Fitting an antibody to a PadR family transcriptional regulator

This site poses a problem of mixed chemistry. Its helices and strands display tyrosines, a tryptophan and a leucine among acidic and basic side chains, so a binder has to cover oily surface while accommodating the charges beside it. The target is a transcriptional regulator of the PadR family, and the binder is an antibody Fv made of VH and VL.

Target sequence: MAKSTTLLQGTLDLLILHSLGRGPLHGYAIAQTIHLLSDEVLTVEEGSLYPALYRLELDGALSSSWGLSENNRKAKYYEITRRGRKLIADQHQAWDRLSAAVDRVLARQPQ

Starting antibody: VH: QVQLVQSGAEVKKPGASVKVSCKASGYTFTDYYISWVRQAPGQGLEWMGVINSYGNAHYAQKLQGRVTMTTDTSTSTAYMELRSLRSDDTAVYYCARVDNYFLAVWGQGTTVTVSS VL: DIQMTQSPSSLSASVGDRVTITCRASEDIYNMLSWYQQKPGKAPKLLIYAADKLQTGVPSRFSGSGSGTDFTLTISSLQPEDFATYYCQQLFLPSTFGQGTKLEIK

Predicted structure:
Amino acid sequence: MAKSTTLLQGTLDLLILHSLGRGPLHGYAIAQTIHLLSDEVLTVEEGSLYPALYRLELDGALSSSWGLSENNRKAKYYEITRRGRKLIADQHQAWDRLSAAVDRVLARQPQ
Amino acid sequence: QVQLVQSGAEVKKPGASVKVSCKASGYTFTDYYISWVRQAPGQGLEWMGVINSYGNAHYAQKLQGRVTMTTDTSTSTAYMELRSLRSDDTAVYYCARVDNYFLAVWGQGTTVTVSS
Amino acid sequence: DIQMTQSPSSLSASVGDRVTITCRASEDIYNMLSWYQQKPGKAPKLLIYAADKLQTGVPSRFSGSGSGTDFTLTISSLQPEDFATYYCQQLFLPSTFGQGTKLEIK
Repeated sequence: MAKSTTLLQGTLDLLILHSLGRGPLHGYAIAQTIHLLSDEVLTVEEGSLYPALYRLELDGALSSSWGLSENNRKAKYYEITRRGRKLIADQHQAWDRLSAAVDRVLARQPQ
Repeated sequence: QVQLVQSGAEVKKPGASVKVSCKASGYTFTDYYISWVRQAPGQGLEWMGVINSYGNAHYAQKLQGRVTMTTDTSTSTAYMELRSLRSDDTAVYYCARVDNYFLAVWGQGTTVTVSS
Repeated sequence: DIQMTQSPSSLSASVGDRVTITCRASEDIYNMLSWYQQKPGKAPKLLIYAADKLQTGVPSRFSGSGSGTDFTLTISSLQPEDFATYYCQQLFLPSTFGQGTKLEIK
């Protein structure tokens, strides 16, 4: 396990699934999309990305196929499934609850 | 200690089926996936498939339609069933625990012999 | 399926030699590659994961390198117990192994 995944592992799944909402992407493009959408704050390393893609594919949230990348080389593309889209909704809701709870803790004084 | 113990050797005739078991101990069974790998006599390793703790499996294309992988979480046991056996299915069959995506812990192997 | 091609198919070397085994993928697999050692009659043993990370308990004379399509397993100073067959595995689904490299000690 890379240290960058200890806090954010469940969050990475949501970000991967969200990045695929507009169509199939290969792994590098997924990481690039997350990086750009976060204003370059989040950098997803290969050591975190591909284990997550493996798990999401085996669990049925993603499917994969080979296609040609923007530089005309074969790449493995991931596409979100119907199960994956349902998972986005559930995980986004869970994230909203979590982030609100964290904000409340940080805004309140310990008793 | 983490351990995978497989069922004993089997001798089968062509056309039969075989179901190999892989009993896990020393860890929380549902936290890891199980992969199956076989090796024909004198040959290399052949990946057969992988199953997650909820019963979803991916199989090698060559075996699609003939193989079924299952788990029983109440006994911490994974199963691999291969149907319509042929003589070229004679091999040692291994189960392995998947740590992330690599095969870190292996069973002792189960020899399956298919002969008329 | 992604094909994995190992070179050489077999080699002989002396104790103390530096040994290099290569593995080539038919497609870009990034660092999704592991290396295994197998001795006769035994299950395979994981040596290297994520192309270059040494598994716990594996001697430091083993190392892995490469990314993309070309990968190398190196044994820096061959020991008698390193006589075995070595396999690479690409780890996308569906996974595939290389055909193996048999290492014989002279």

Residues are numbered sequentially along each chain, without an antibody numbering scheme. Every structure and binding effect described here is computed, and none is measured. Each variant is compared with the parent, the best design up to that point.

1. What does VH V50F + VL D28S do? VH Val50, in CDR-H2, rests against the target's Leu58, while VL Asp28, in CDR-L1, only grazes the target's Trp66. Prediction: The variant is much less likely to bind, by the model, and the parent stays. No reliable complex emerges, so new contacts cannot be read. A phenyl ring may be too large for the space beside Leu58, but the loss of the VL aspartate could also matter.

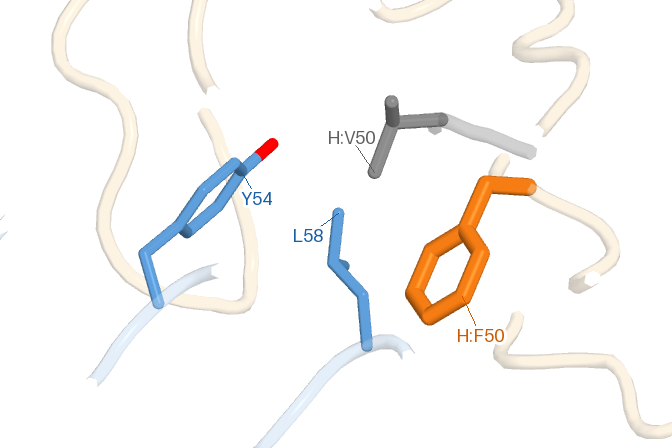
VH V50F is shown with the target's Tyr54 and Leu58, using the colours of all the close-ups: old side chain gray, new side chain orange and target residues blue. Dashes in these pictures mark polar contacts in a single prediction; a bond that most other predictions lack is treated as absent in the text.

2. How does VH Y54E fare? VH Tyr54 lies in CDR-H2 and has no lasting contact with the target. Prediction: Binding is expected to stay about the same, and the mutation is not kept. The glutamate forms a salt bridge with the target's Arg83, and VH Val98 now packs against the target's Tyr54. An exposed ion pair may only repay the cost of taking water from its charges.

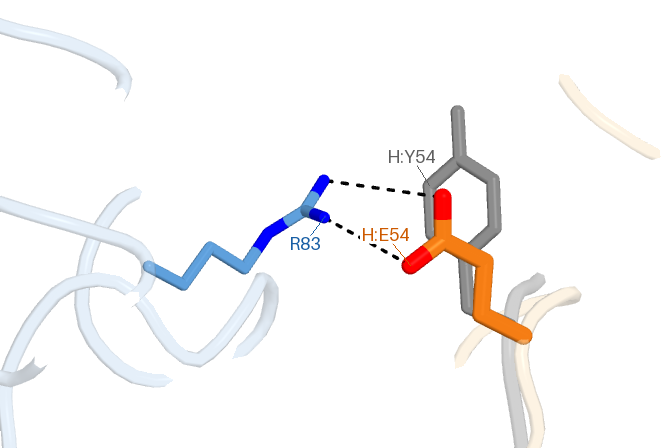
VH Y54E is shown with the target's Arg83, the old binder laid onto the new pose.

3. What follows from VH F102E? VH Phe102 belongs to CDR-H3 but does not steadily touch the target. Prediction: The model sees essentially no change in binding, so the parent remains. The glutamate finds no partner on the target either. Elsewhere, VH Tyr33, Asn100 and Tyr101 pick up the target's Arg55, Pro51 and Tyr50 respectively, while VL Tyr30 loses the target's Glu46. These shifts bring no net benefit.

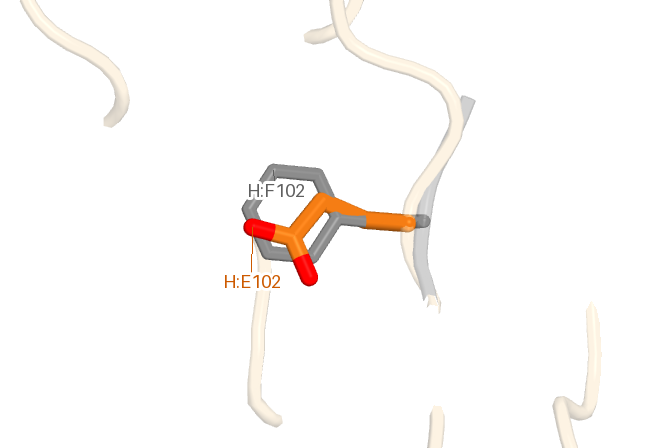
VH F102E is shown with no target residue near enough to draw.

4. What is the effect of VL M32W + L91I? VL Met32, in CDR-L1, lies against the target's Tyr50, and VL Leu91, in CDR-L3, brushes the target's Tyr54. Prediction: The pair is predicted to impair binding severely and is dropped. The model cannot place the antibody with confidence. A rigid indole may not fit where flexible methionine does, or isoleucine's branch near the backbone may disturb CDR-L3.

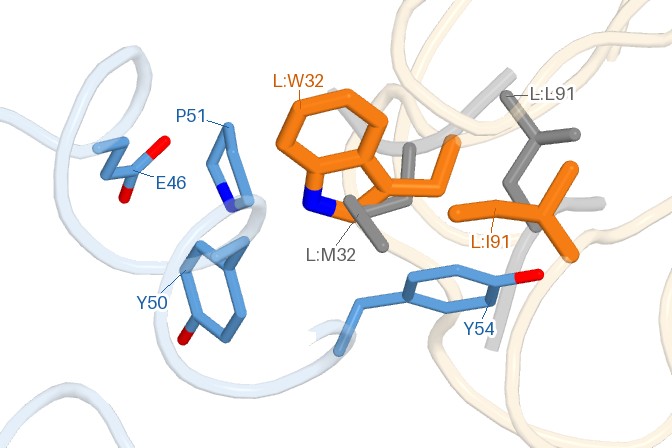
VL M32W + L91I is shown with the target's Glu46, Tyr50, Pro51 and Tyr54.

5. Where does VH V50L + VL E27W lead? VH Val50 touches the target's Leu58. VL Glu27, in CDR-L1, packs against the target's Trp66 and Lys74 and forms a salt bridge with that lysine. Prediction: This variant is far less likely to bind, by the model, and is set aside with no dependable pose. Tryptophan cannot preserve the ion pair, and leucine adds bulk beside Leu58. Either could be responsible.

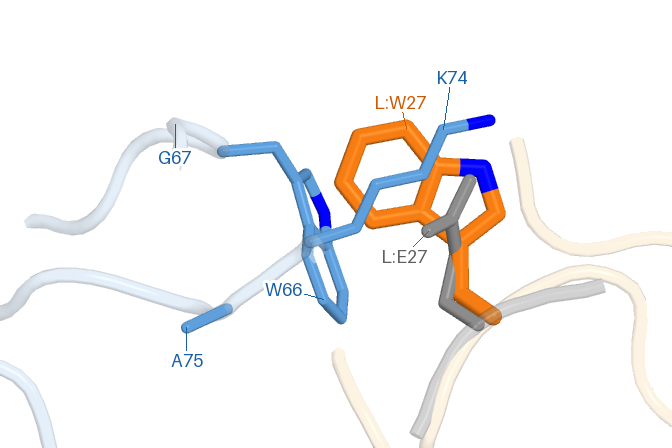
VL E27W is shown with the target's Trp66, Gly67, Lys74 and Ala75.

6. What about VH V98P + VL L91V? VH Val98, in CDR-H3, and VL Leu91 each make only glancing contact with the target's Tyr54. Prediction: The model expects a large loss of binding, and the parent stands. The pose is too uncertain to interpret. Proline restricts the backbone and removes an amide hydrogen, which might reshape CDR-H3, although the VL valine, branched near the backbone, could also contribute.

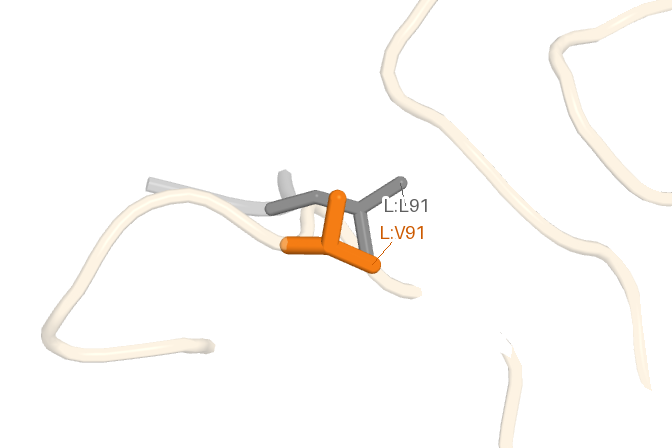
VL L91V is shown without target residues, as none lies close enough.

7. What does VH Y33M change? The ring of VH Tyr33, in CDR-H1, lies against the target's Tyr54 and Leu58. Prediction: The variant is predicted to bind more weakly and is not carried forward. Methionine keeps both contacts and also reaches the target's Arg55, but VH His58 loses its packing on the target's Leu58, and VL Tyr30 loses the target's Glu46. A flat, rigid ring probably supports this patch better than a flexible chain does.

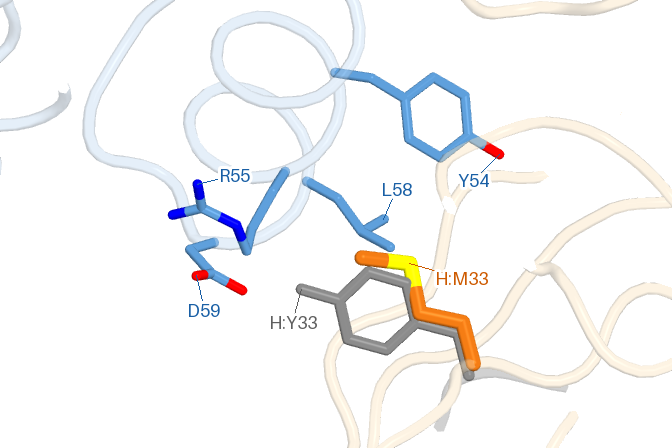
VH Y33M is shown with the target's Tyr54, Arg55, Leu58 and Asp59.

8. How does VH Y54E + L103G compare? Neither VH Tyr54 nor VH Leu103, in CDR-H3, has a steady contact with the target. Prediction: Together the mutations are predicted to improve binding, and this variant becomes the parent. VH Glu54 again pairs with the target's Arg83, while VH Gly103 makes no lasting contact. VH Tyr33 gains the target's Arg55, and VH Asn100 gains its Pro51. Since Y54E alone is neutral in the model, the glycine seems to matter, by itself or with the glutamate, perhaps by letting CDR-H3 settle differently. The added packing is an incomplete explanation, because it also appears in variant 3.

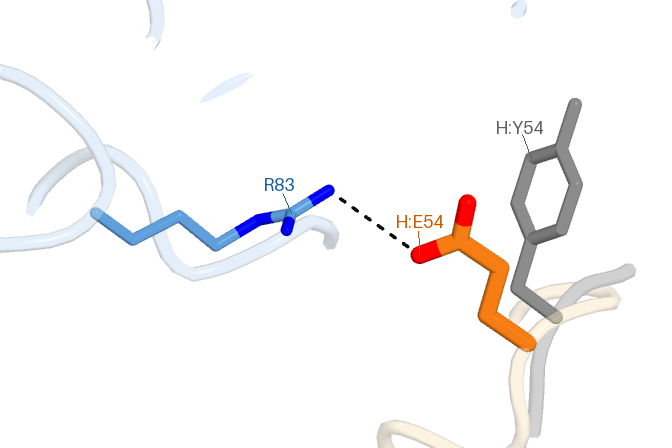
VH Y54E is shown with the target's Arg83.

9. What comes of VH D31F + N52M? VH Asp31, in CDR-H1, just reaches the target's Ala2. VH Asn52, in CDR-H2, packs against the target's Leu58 and hydrogen-bonds to its Asp59. Prediction: Binding becomes much less likely, by the model, and both mutations are discarded. No trustworthy pose is found. Methionine cannot replace the amide's hydrogen bond to a carboxylate, a plausible cause, though the new phenylalanine may share the blame.

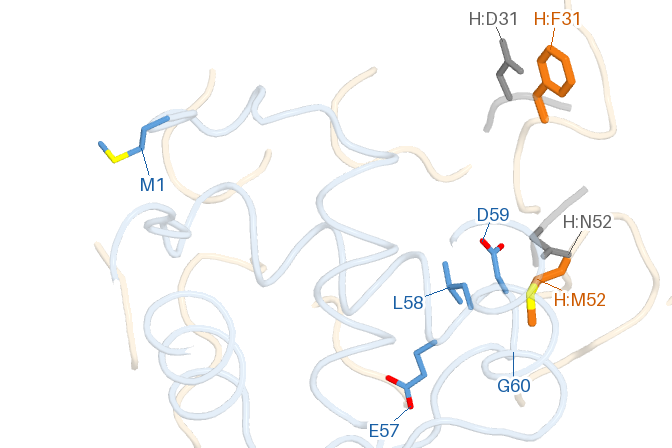
VH D31F + N52M is shown with the target's Met1, Glu57, Leu58, Asp59 and Gly60.

10. What happens with VH Y32F? VH Tyr32, in CDR-H1, makes no consistent contact with the target. Prediction: Computed binding is about the same, and the parent keeps its tyrosine. Phenylalanine does not engage the target either, which suggests that the hydroxyl contributes little here.

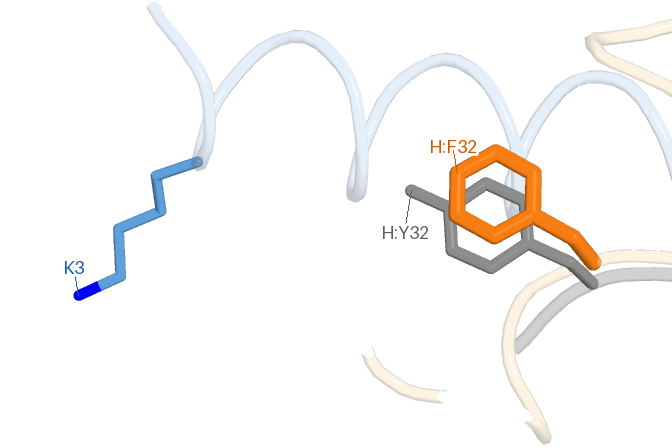
VH Y32F is shown with the target's Lys3.

11. What does VH Y33F + N52K bring? In this parent, VH Tyr33 packs against the target's Tyr54, Arg55 and Leu58, and VH Asn52 against Leu58. Both hydrogen-bond to the target's Asp59. Prediction: The variant is predicted to bind far more weakly, leaving the parent in place. The lysine forms a salt bridge with Asp59, and the phenylalanine touches Leu58 and Asp59 but leaves Tyr54 and Arg55. VL Met32 gains the target's Tyr54, while the VH Glu54 bridge to Arg83 and the VH Asn100 contact with Pro51 disappear. The new ion pair apparently cannot make up for the lost hydrogen bonds and packing, though the two mutations cannot be judged separately.

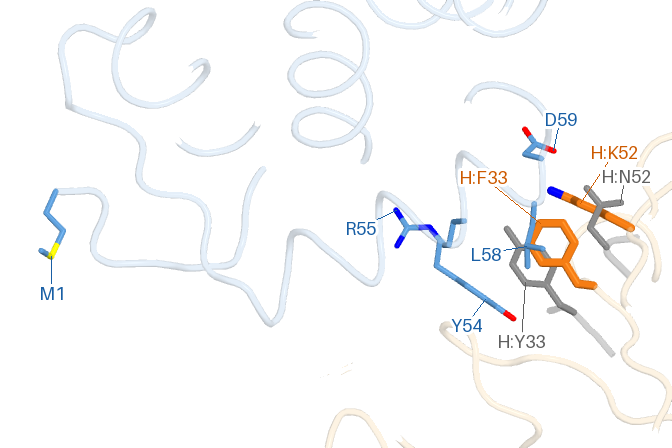
VH Y33F + N52K is shown with the target's Met1, Tyr54, Arg55, Leu58 and Asp59.

12. How does VH N56R + VL L93M turn out? VH Asn56, in CDR-H2, hydrogen-bonds to the backbone of the target's Asp59. VL Leu93, in CDR-L3, packs against the target's Tyr54, Glu57 and Leu58, and its backbone hydrogen-bonds to the target's Lys76. Prediction: These mutations are predicted to impair binding and are not retained. Methionine preserves the leucine's contacts. Arginine keeps the backbone hydrogen bond and adds packing on the target's Asp59 and Gly60, but brings its positive charge close to the target's Arg83. VH Asn100 also loses the target's Pro51. Repulsion is a likely reason, although a cost from the more flexible methionine cannot be excluded.

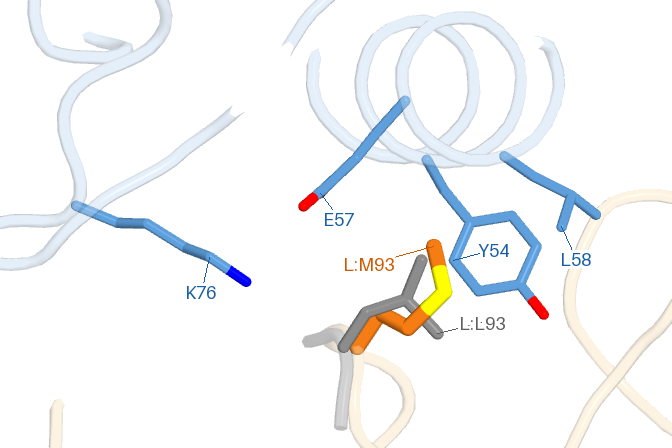
VL L93M is shown with the target's Tyr54, Glu57, Leu58 and Lys76.

13. What results from VH V50Y + R97W? VH Val50 sits against the target's Leu58, whereas VH Arg97, at the base of CDR-H3, has no steady target contact. Prediction: The model makes binding far less likely, with no convincing pose, and the parent is unchanged. Every enlargement of VH Val50 tried has gone this way, suggesting a tight space. Each comes with another mutation, however, and here losing the arginine could unsettle CDR-H3.

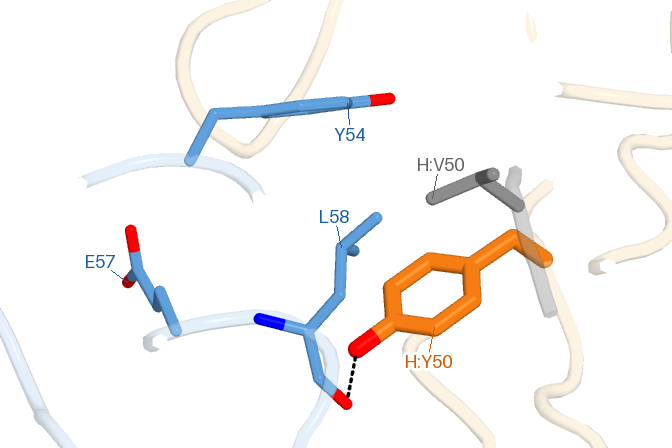
VH V50Y is shown with the target's Tyr54, Glu57 and Leu58.

14. What difference does VL Y30H make? VL Tyr30, in CDR-L1, packs against the target's Glu46 and Tyr50. Prediction: The variant is predicted to bind more tightly and becomes the parent. Histidine keeps both contacts and adds a hydrogen bond to Tyr50. Its smaller ring, with nitrogens that can donate or accept hydrogen bonds, seems well suited to a spot that is both aromatic and polar.

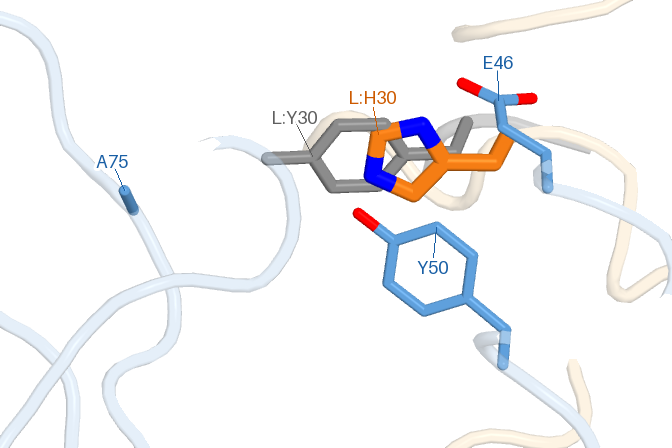
VL Y30H is shown with the target's Glu46, Tyr50 and Ala75.

15. What does VL I29V + L91S do? VL Ile29, in CDR-L1, has no steady target contact, and VL Leu91 only skims the target's Tyr54. Prediction: The pair is predicted to improve binding, and both mutations are kept. The valine still has no steady contact, and the serine remains marginal. Elsewhere, VH Tyr33 gains packing on the target's Asp59, and VL Met32 on its Pro51. Smaller side chains may let the loops seat better, but neither mutation can be credited alone.

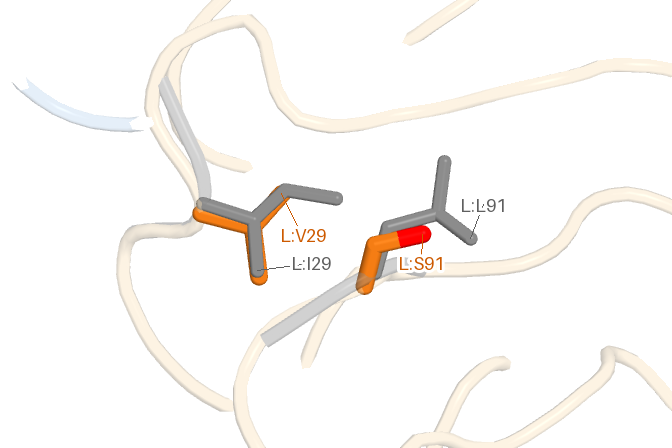
VL I29V + L91S is shown with no target residue close enough to include.

Variant 15 is the best design overall, carrying VH Y54E + L103G and VL I29V + Y30H + L91S. It is predicted to bind far more tightly than the starting antibody, and the model is confident of its interface.

Final antibody: VH: QVQLVQSGAEVKKPGASVKVSCKASGYTFTDYYISWVRQAPGQGLEWMGVINSEGNAHYAQKLQGRVTMTTDTSTSTAYMELRSLRSDDTAVYYCARVDNYFGAVWGQGTTVTVSS VL: DIQMTQSPSSLSASVGDRVTITCRASEDVHNMLSWYQQKPGKAPKLLIYAADKLQTGVPSRFSGSGSGTDFTLTISSLQPEDFATYYCQQSFLPSTFGQGTKLEIK

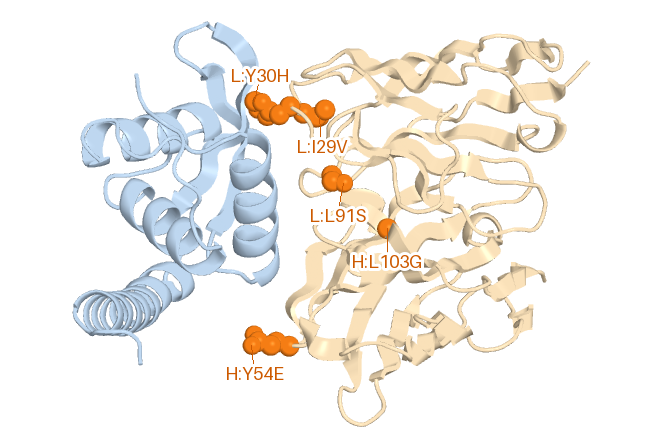
The final complex is shown with the target pale blue, the binder pale orange and the side chains that differ from the start as orange spheres.

What does this target want from a binder? The predictions favor close packing over its Tyr54 and Leu58, supplied by an aromatic ring at VH Tyr33, a small hydrophobic side chain at VH Val50, and VL Leu93, with help from VH His58 and Tyr101. Beside this patch, they favor neutral hydrogen-bond donors for the target's Asp59, namely VH Tyr33 and Asn52.

Around the target's Tyr50, the favored design uses VL Met32, Phe92 and the compact polar ring of His30, which in the final model hydrogen-bonds to both Tyr50 and the target's Glu46. VL Ile2 and Glu27 cover the target's Trp66. Acidic side chains face its basic residues, VL Glu27 at Lys74 and VH Glu54 at Arg83, though the latter gives no predicted gain alone. Smaller residues at VH 103, VL 29 and VL 91 are favored in the combinations tried, despite little direct contact.

The predictions argue against methionine at VH 33 and, less surely because the mutations come in pairs, against bulk at VH 50 or VL 32, proline at VH 98, losing the partners of the target's Asp59 or Lys74, and positive charge near its Arg83.